Recognizing a Basic, Strand-Edged Surface on Ribonuclease P Protein Component 2

The target is protein component 2 of ribonuclease P from Candidatus Bathyarchaeota archaeon, part of the enzyme that trims the leading end of precursor transfer RNAs. The binder is a nanobody. Every structure and every binding effect described here was computed, and none was measured.

Target: MRRARHTPHQGGQRLLKRAKRRYLALRIDADESPEAKELINTIWEAVTKLYGEHGASLTSMALITYNADAKTAVIRASLETLNQLRAAIATITAIRNKEAAVHVDAVSGTIKALAQKLQTQNVTQHKA

Starting nanobody: EVQLVESGGGLVQAGGSLRLSCVASGITGSLPHMAWYRQPPGNERDWVATIFNSNTAYADSVKGRFTVSRDNAKNTLYLQMNSLEPEDTATYYCWDIDEDIWGQGTLVTVSS

In silico complex, binder last:
Amino acid sequence: MRRARHTPHQGGQRLLKRAKRRYLALRIDADESPEAKELINTIWEAVTKLYGEHGASLTSMALITYNADAKTAVIRASLETLNQLRAAIATITAIRNKEAAVHVDAVSGTIKALAQKLQTQNVTQHKA
Amino acid sequence: EVQLVESGGGLVQAGGSLRLSCVASGITGSLPHMAWYRQPPGNERDWVATIFNSNTAYADSVKGRFTVSRDNAKNTLYLQMNSLEPEDTATYYCWDIDEDIWGQGTLVTVSS
């Protein structure tokens, strides 16, 4: 059975019930907003380059949301490999051969807490 | 233990509509963070839509045509799909993000 490597939730064991996970709020710095698949593929390739395909699969990386207009995304990954994922994201200099960078604006253990961190950032940058 | 069952897929003509349902069982609370993904034949699973609390987000390819909603009293997630195109042909999966549980999928085939 073909399985999508860019949505890295793999079937099998229920290891995720015992593993903690984190949500990462991403901001894409690029002239043109990439497609969600292009973003995820680029992150997966960056992790694979540094840590191999087995290491990439251990991140359990999954896309939660993507907003092309705002150039933002939320992904989920395992806590155990979070530092490796963040390091790989920091190495990105292009998406689909167009110059880009990906920034991690916030990390939290729940989507609710992530949203609160982003709201605090938005308030301090509010135009009023 | 959460189990998800999708239904409502089928064969539909281009321009038509379908409503997919995802019924959750075995939950211990509400379903505040859910998503729809789809897998076109021979391709990877692609994100379609997410609902988290009262907020929704959509892939650009479906924005304006698809609407995700939730009925907490029935523990059911819905995907209303309008103006269907052949490129929407895929197996559609619902995902409980917090429990990391996927349904079995329901096939949607859009013919021209």

The site sets a mixed chemical problem. A target strand, A62 to N67, offers backbone groups, small aliphatic side chains and polar ones. Nearby, R21, R76 and K37 carry positive charge, and I111 adds a greasy patch. A binder must satisfy all of these at once. In the starting model, the nanobody's framework residues Y37 and W47 held the strand while D46 formed a salt bridge with K37. From CDR2, T50 and F52 contacted the strand, and from CDR3, W95 and I97 covered nonpolar surface while D100 paired with R76. Each round below changed the working design, the best predicted so far.

1. The first mutation was A57D, near the end of CDR2, where A57 made only slight contact with the target's T65. The predicted consequence for binding was a large enhancement, and D57 was carried forward. In the model, D57 hydrogen-bonded to T65 and N67 and packed against Y66 and N67. The binder also shifted its position, and D100 now lay against R21. The likely reason is that a polar side chain suits this polar end of the strand better than alanine's small methyl group.

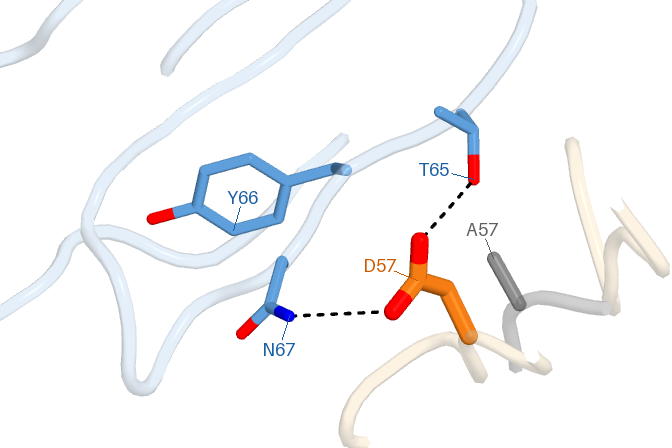
A57D in close-up, with the old side chain gray, the new one orange, and target residues T65, Y66 and N67 blue. In every panel, a dashed line is a polar contact in that particular model; the text goes by what most predictions agree on, which may be fewer bonds.

2. I97W altered CDR3, where I97 packed against the target's I64 and I111. The variant was predicted to be strongly affinity-lowering, and I97 was retained. No reliable bound arrangement emerged, so there are no new contacts to interpret. Tryptophan is much bulkier than isoleucine, and probably too large for the space between these aliphatic residues.

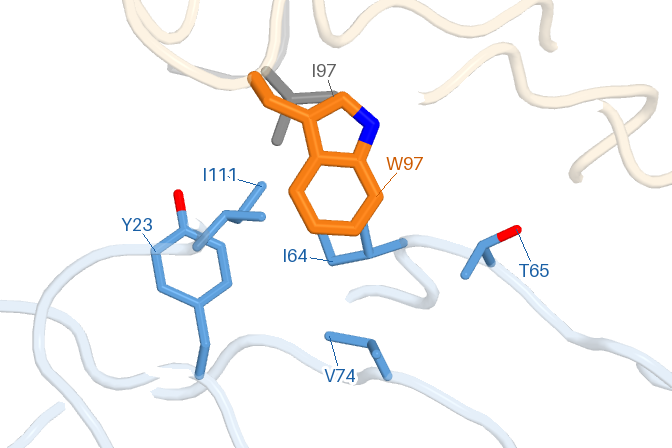
I97W laid onto the earlier design's pose, with target residues including I64 and I111.

3. D100S replaced a CDR3 aspartate that formed salt bridges with the target's R21 and R76 and packed against R21. On this target, the forecast was a large impairment, and D100 stayed. The model gave no dependable placement for the variant. Serine is polar but uncharged, so the loss of both salt bridges is the probable cause.

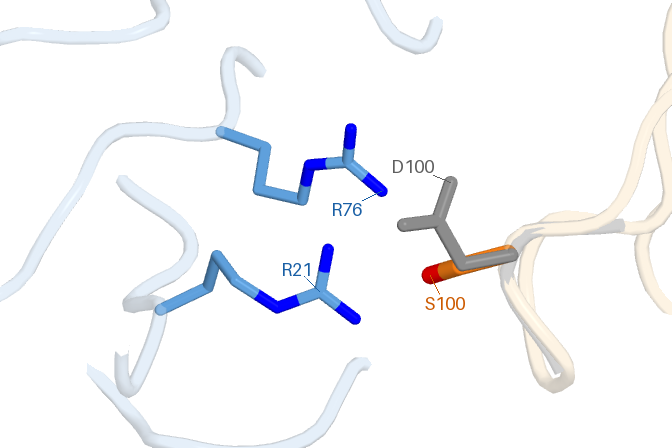
D100S laid onto the earlier design's pose, with target residues R21 and R76.

4. T50N fell at the start of CDR2, where T50's side chain hydrogen-bonded to the backbone of the target's I64 and packed against T65. The variant was expected to bind far less strongly than the working design, which was left unchanged. The predicted complex was too uncertain to yield contacts. Asparagine is larger and lacks threonine's methyl group, which may cost it the snug fit against the strand.

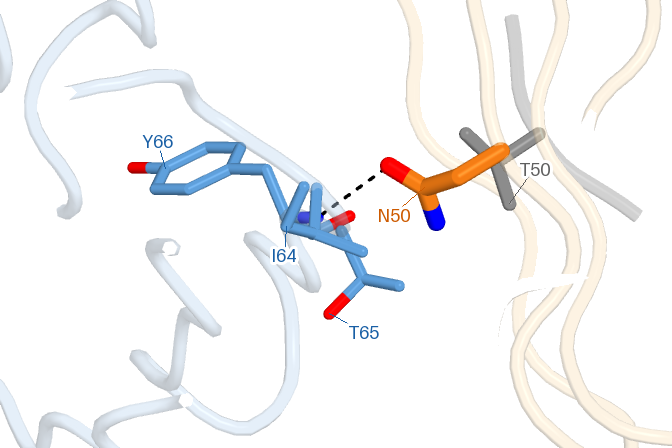
T50N in close-up, with target residues I64, T65 and Y66.

5. D57N exchanged the aspartate's charge for a neutral amide of similar size. D57 had hydrogen-bonded to T65 and N67 while packing against Y66 and N67. The predicted result was impaired binding, and D57 was kept. Yet the model showed N57 making the same set of contacts, so these do not explain the loss.

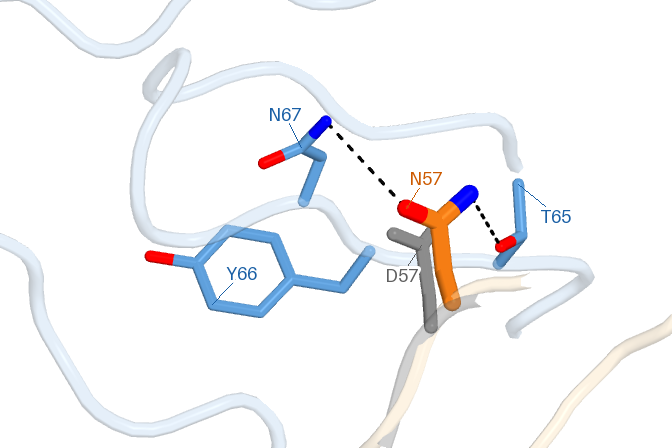
D57N in close-up, with target residues T65, Y66 and N67.

6. N53G changed a CDR2 residue that had no steady contact with the target. The variant was predicted to be affinity-enhancing, and G53 joined the working design. The new glycine also touched nothing consistently, although the binder's position shifted. Any benefit must therefore be indirect, perhaps through the extra backbone freedom that glycine gives a loop.

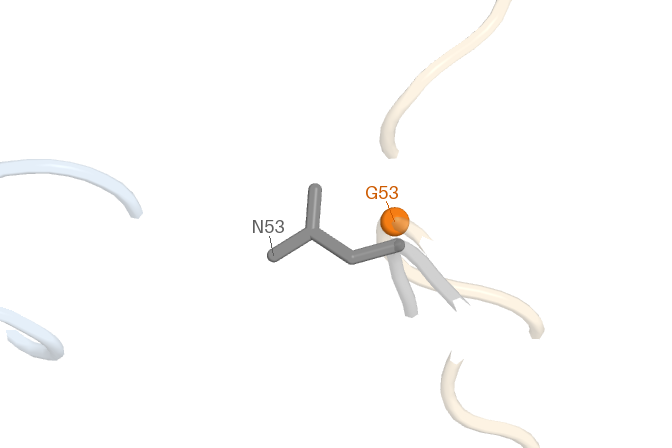
N53G in close-up, where no target residue lies close enough to be drawn.

7. D100F put an aromatic ring in place of the aspartate that bridged R21 and R76 and packed against R21. The computed verdict was a severe impairment, and D100 remained. No trustworthy interface was produced. Phenylalanine can stack on an arginine, but it cannot neutralize one, which probably matters more between two positive charges.

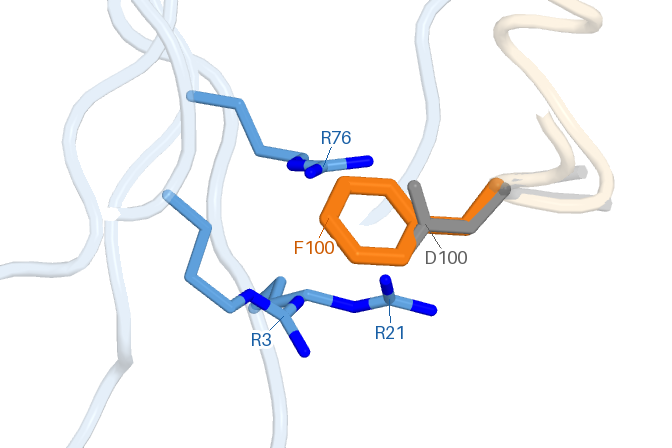
D100F laid onto the earlier design's pose, with target residues R3, R21 and R76.

8. D57L tested an aliphatic side chain where D57 hydrogen-bonded to T65 and N67 and packed against Y66 and N67. It was modelled as binding much less strongly than the working design, so D57 was retained. The prediction did not converge on a clear complex. Leucine has no polar group with which to replace the lost hydrogen bonds, a plausible reason for the failure.

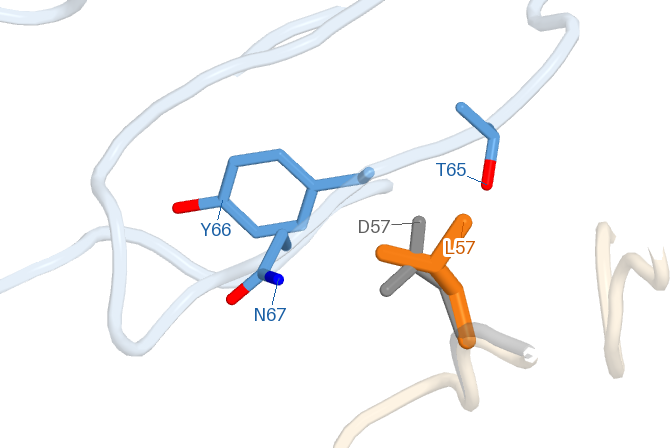
D57L laid onto the earlier design's pose, with target residues T65, Y66 and N67.

9. D100Y offered an aromatic ring with a hydroxyl group at the position where D100 paired with R21 and R76 and packed against R21. Binding was predicted to suffer a large impairment, and the mutation was dropped. Again the bound arrangement was unresolved. Tyrosine's hydroxyl is polar but normally uncharged, so it probably cannot stand in for a carboxylate here.

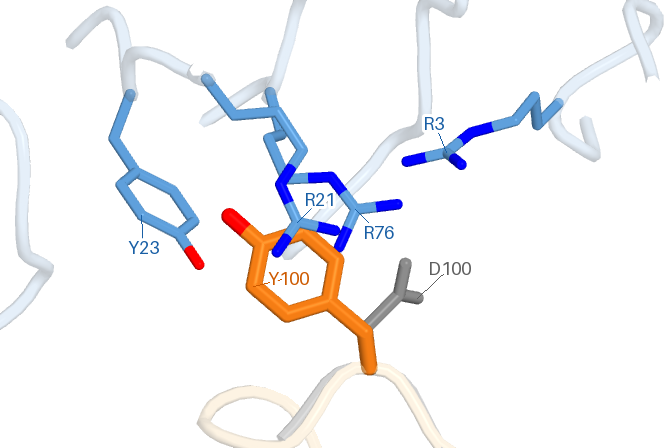
D100Y laid onto the earlier design's pose, with target residues R3, R21, Y23 and R76.

10. D98G removed a CDR3 side chain that only grazed the target's I111. The variant was predicted to be affinity-lowering, and D98 was kept. This happened despite apparent gains: G98's backbone hydrogen-bonded to R21, and F52 packed against I64. The contacts do not account for the result, though losing a negative charge near a basic surface may contribute.

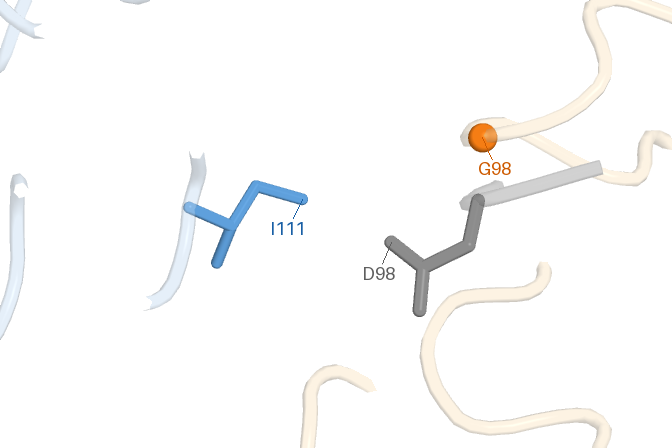
D98G in close-up, with target residue I111.

11. D57N was tried again, now in the background containing G53. D57 still hydrogen-bonded to T65 and N67 and packed against Y66 and N67. The likely effect, by prediction, was impairment, and D57 stayed. N57 kept the packing and the hydrogen bond to T65 but lost the one to N67. That loss may contribute, although round 5 gave a similar prediction without it.

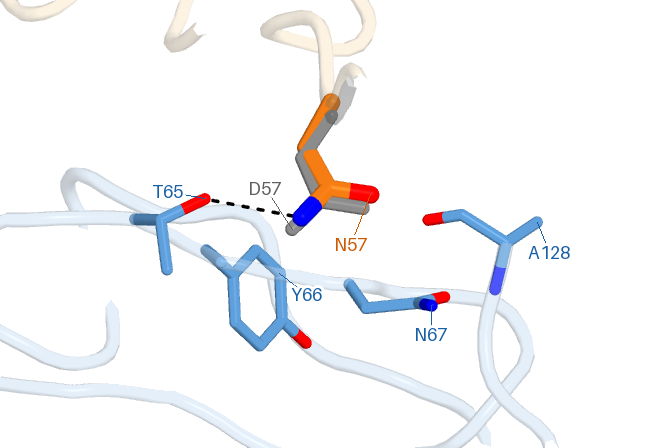
D57N in the G53 background, with target residues including T65, Y66 and N67.

12. T50D introduced a negative charge where T50 hydrogen-bonded to the backbone of I64 and packed against T65. The variant was computed to bind far less strongly than the working design, and T50 was retained. No interface could be read with confidence. Like asparagine, aspartate lacks threonine's methyl group, and it also brings a charge beside a largely uncharged stretch of strand.

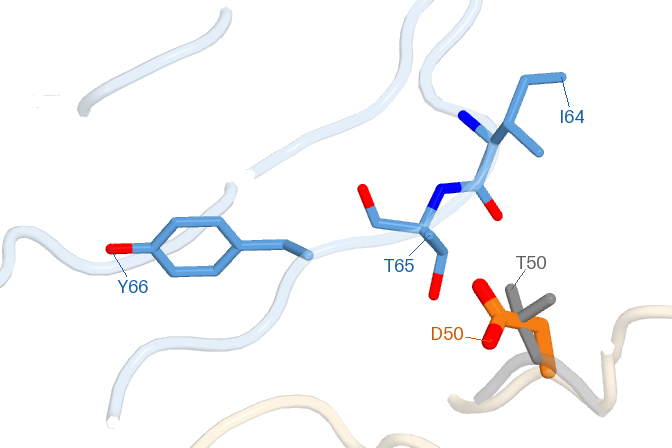
T50D laid onto the earlier design's pose, with target residues I64, T65 and Y66.

13. F52L replaced a CDR2 phenylalanine that packed against the target's T65. The predicted consequence was enhanced binding, and L52 entered the working design. Leucine kept the contact with T65 and added one with I111. A smaller, flexible aliphatic chain probably fits this patch better than a rigid ring.

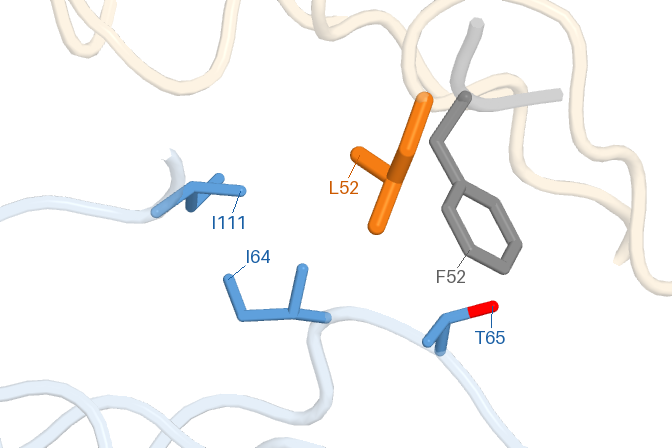
F52L in close-up, with target residues I64, T65 and I111.

14. D100E preserved the negative charge but lengthened the side chain that bridged R21 and R76 and packed against R21. The variant was predicted to be affinity-lowering, and D100 remained. E100 kept both salt bridges, added one to R18 and packed against R76, but lost its packing on R21. More salt bridges did not mean better predicted binding; the extra length may simply fit less well.

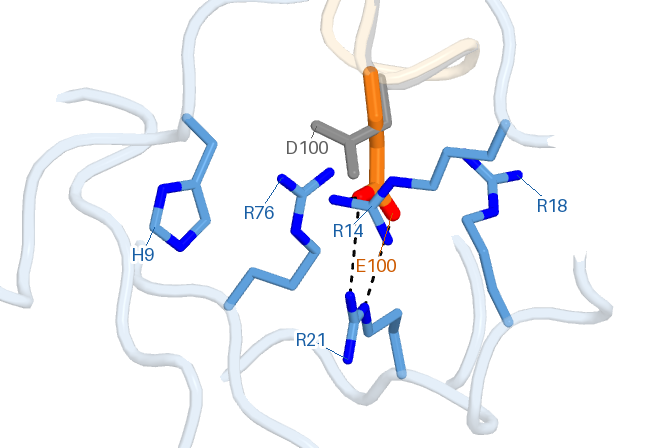
D100E in close-up, with target residues including R18, R21 and R76.

15. D98L placed a nonpolar side chain where D98 had only grazed I111. On this target, impairment was the probable outcome, and D98 was kept. L98's backbone hydrogen-bonded to R21, W95 packed against A62, and I97's backbone hydrogen-bonded to R76. In exchange, I97 lost its packing on Y23 and I111, and D100 its packing on R21. Those losses offer a plausible explanation.

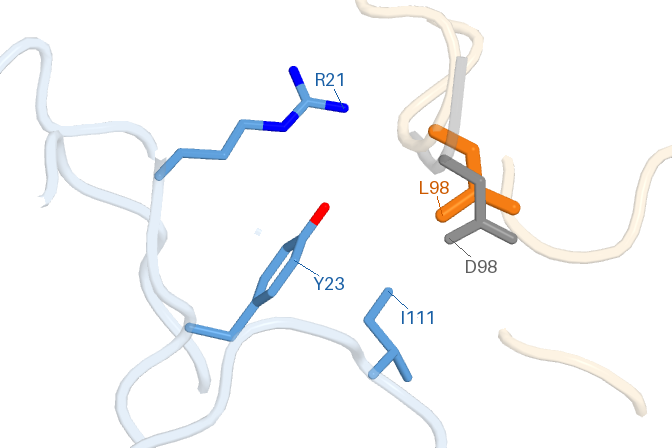
D98L in close-up, with target residues R21, Y23 and I111.

16. D57N was examined once more, this time with both G53 and L52 present. D57 had the same hydrogen bonds to T65 and N67 and the same packing on Y66 and N67. The variant was predicted to bind about as strongly as the working design, which was left as it was. N57 lost the hydrogen bond to N67, while T50 gained packing on I64, which may have compensated.

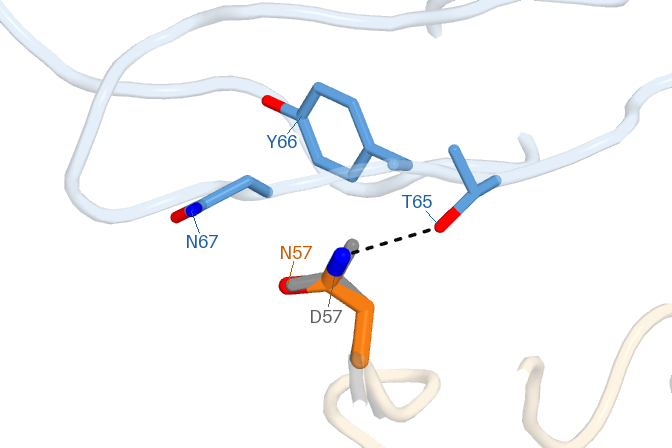
D57N in the background with G53 and L52, with target residues T65, Y66 and N67.

The best design overall carries A57D/N53G/F52L, and its predicted binding is far better than that of the starting nanobody.

Final nanobody: EVQLVESGGGLVQAGGSLRLSCVASGITGSLPHMAWYRQPPGNERDWVATILGSNTDYADSVKGRFTVSRDNAKNTLYLQMNSLEPEDTATYYCWDIDEDIWGQGTLVTVSS

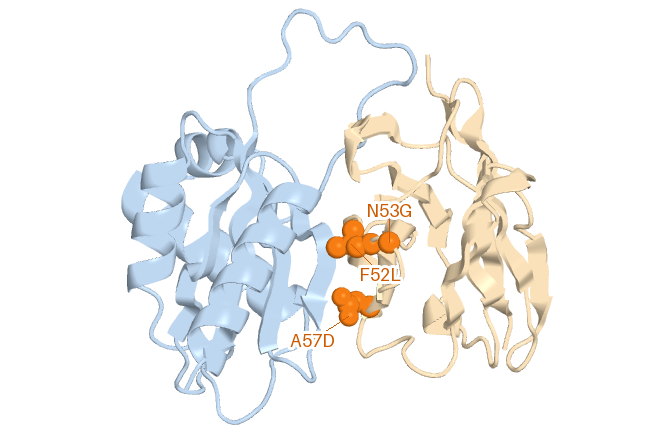
The whole final complex, with the target pale blue, the binder pale orange, and side chains that differ from the start shown as orange spheres.

For this target, the predictions favor a binder that matches each part of the surface in kind. Between R21 and R76, position 100 wants a short, negatively charged side chain: neutral replacements fared very badly, and the longer glutamate was also predicted to be weaker. Position 57 wants a polar group facing T65 and N67. Aspartate is the safest choice, asparagine is worse or equal depending on its surroundings, and leucine is best avoided. At position 50, threonine's small side chain, part polar and part nonpolar, serves the strand better than asparagine or aspartate.

Around I64 and I111, medium-sized aliphatic residues are favored: leucine at 52 and isoleucine at 97, where tryptophan should be avoided. Aspartate at 98 is preferable to glycine or leucine, though the reason is unclear. Glycine at 53 helps in the predictions without touching the target. Y37, D46, W47 and W95 also contribute modelled contacts, but they were never varied, so their individual importance remains untested.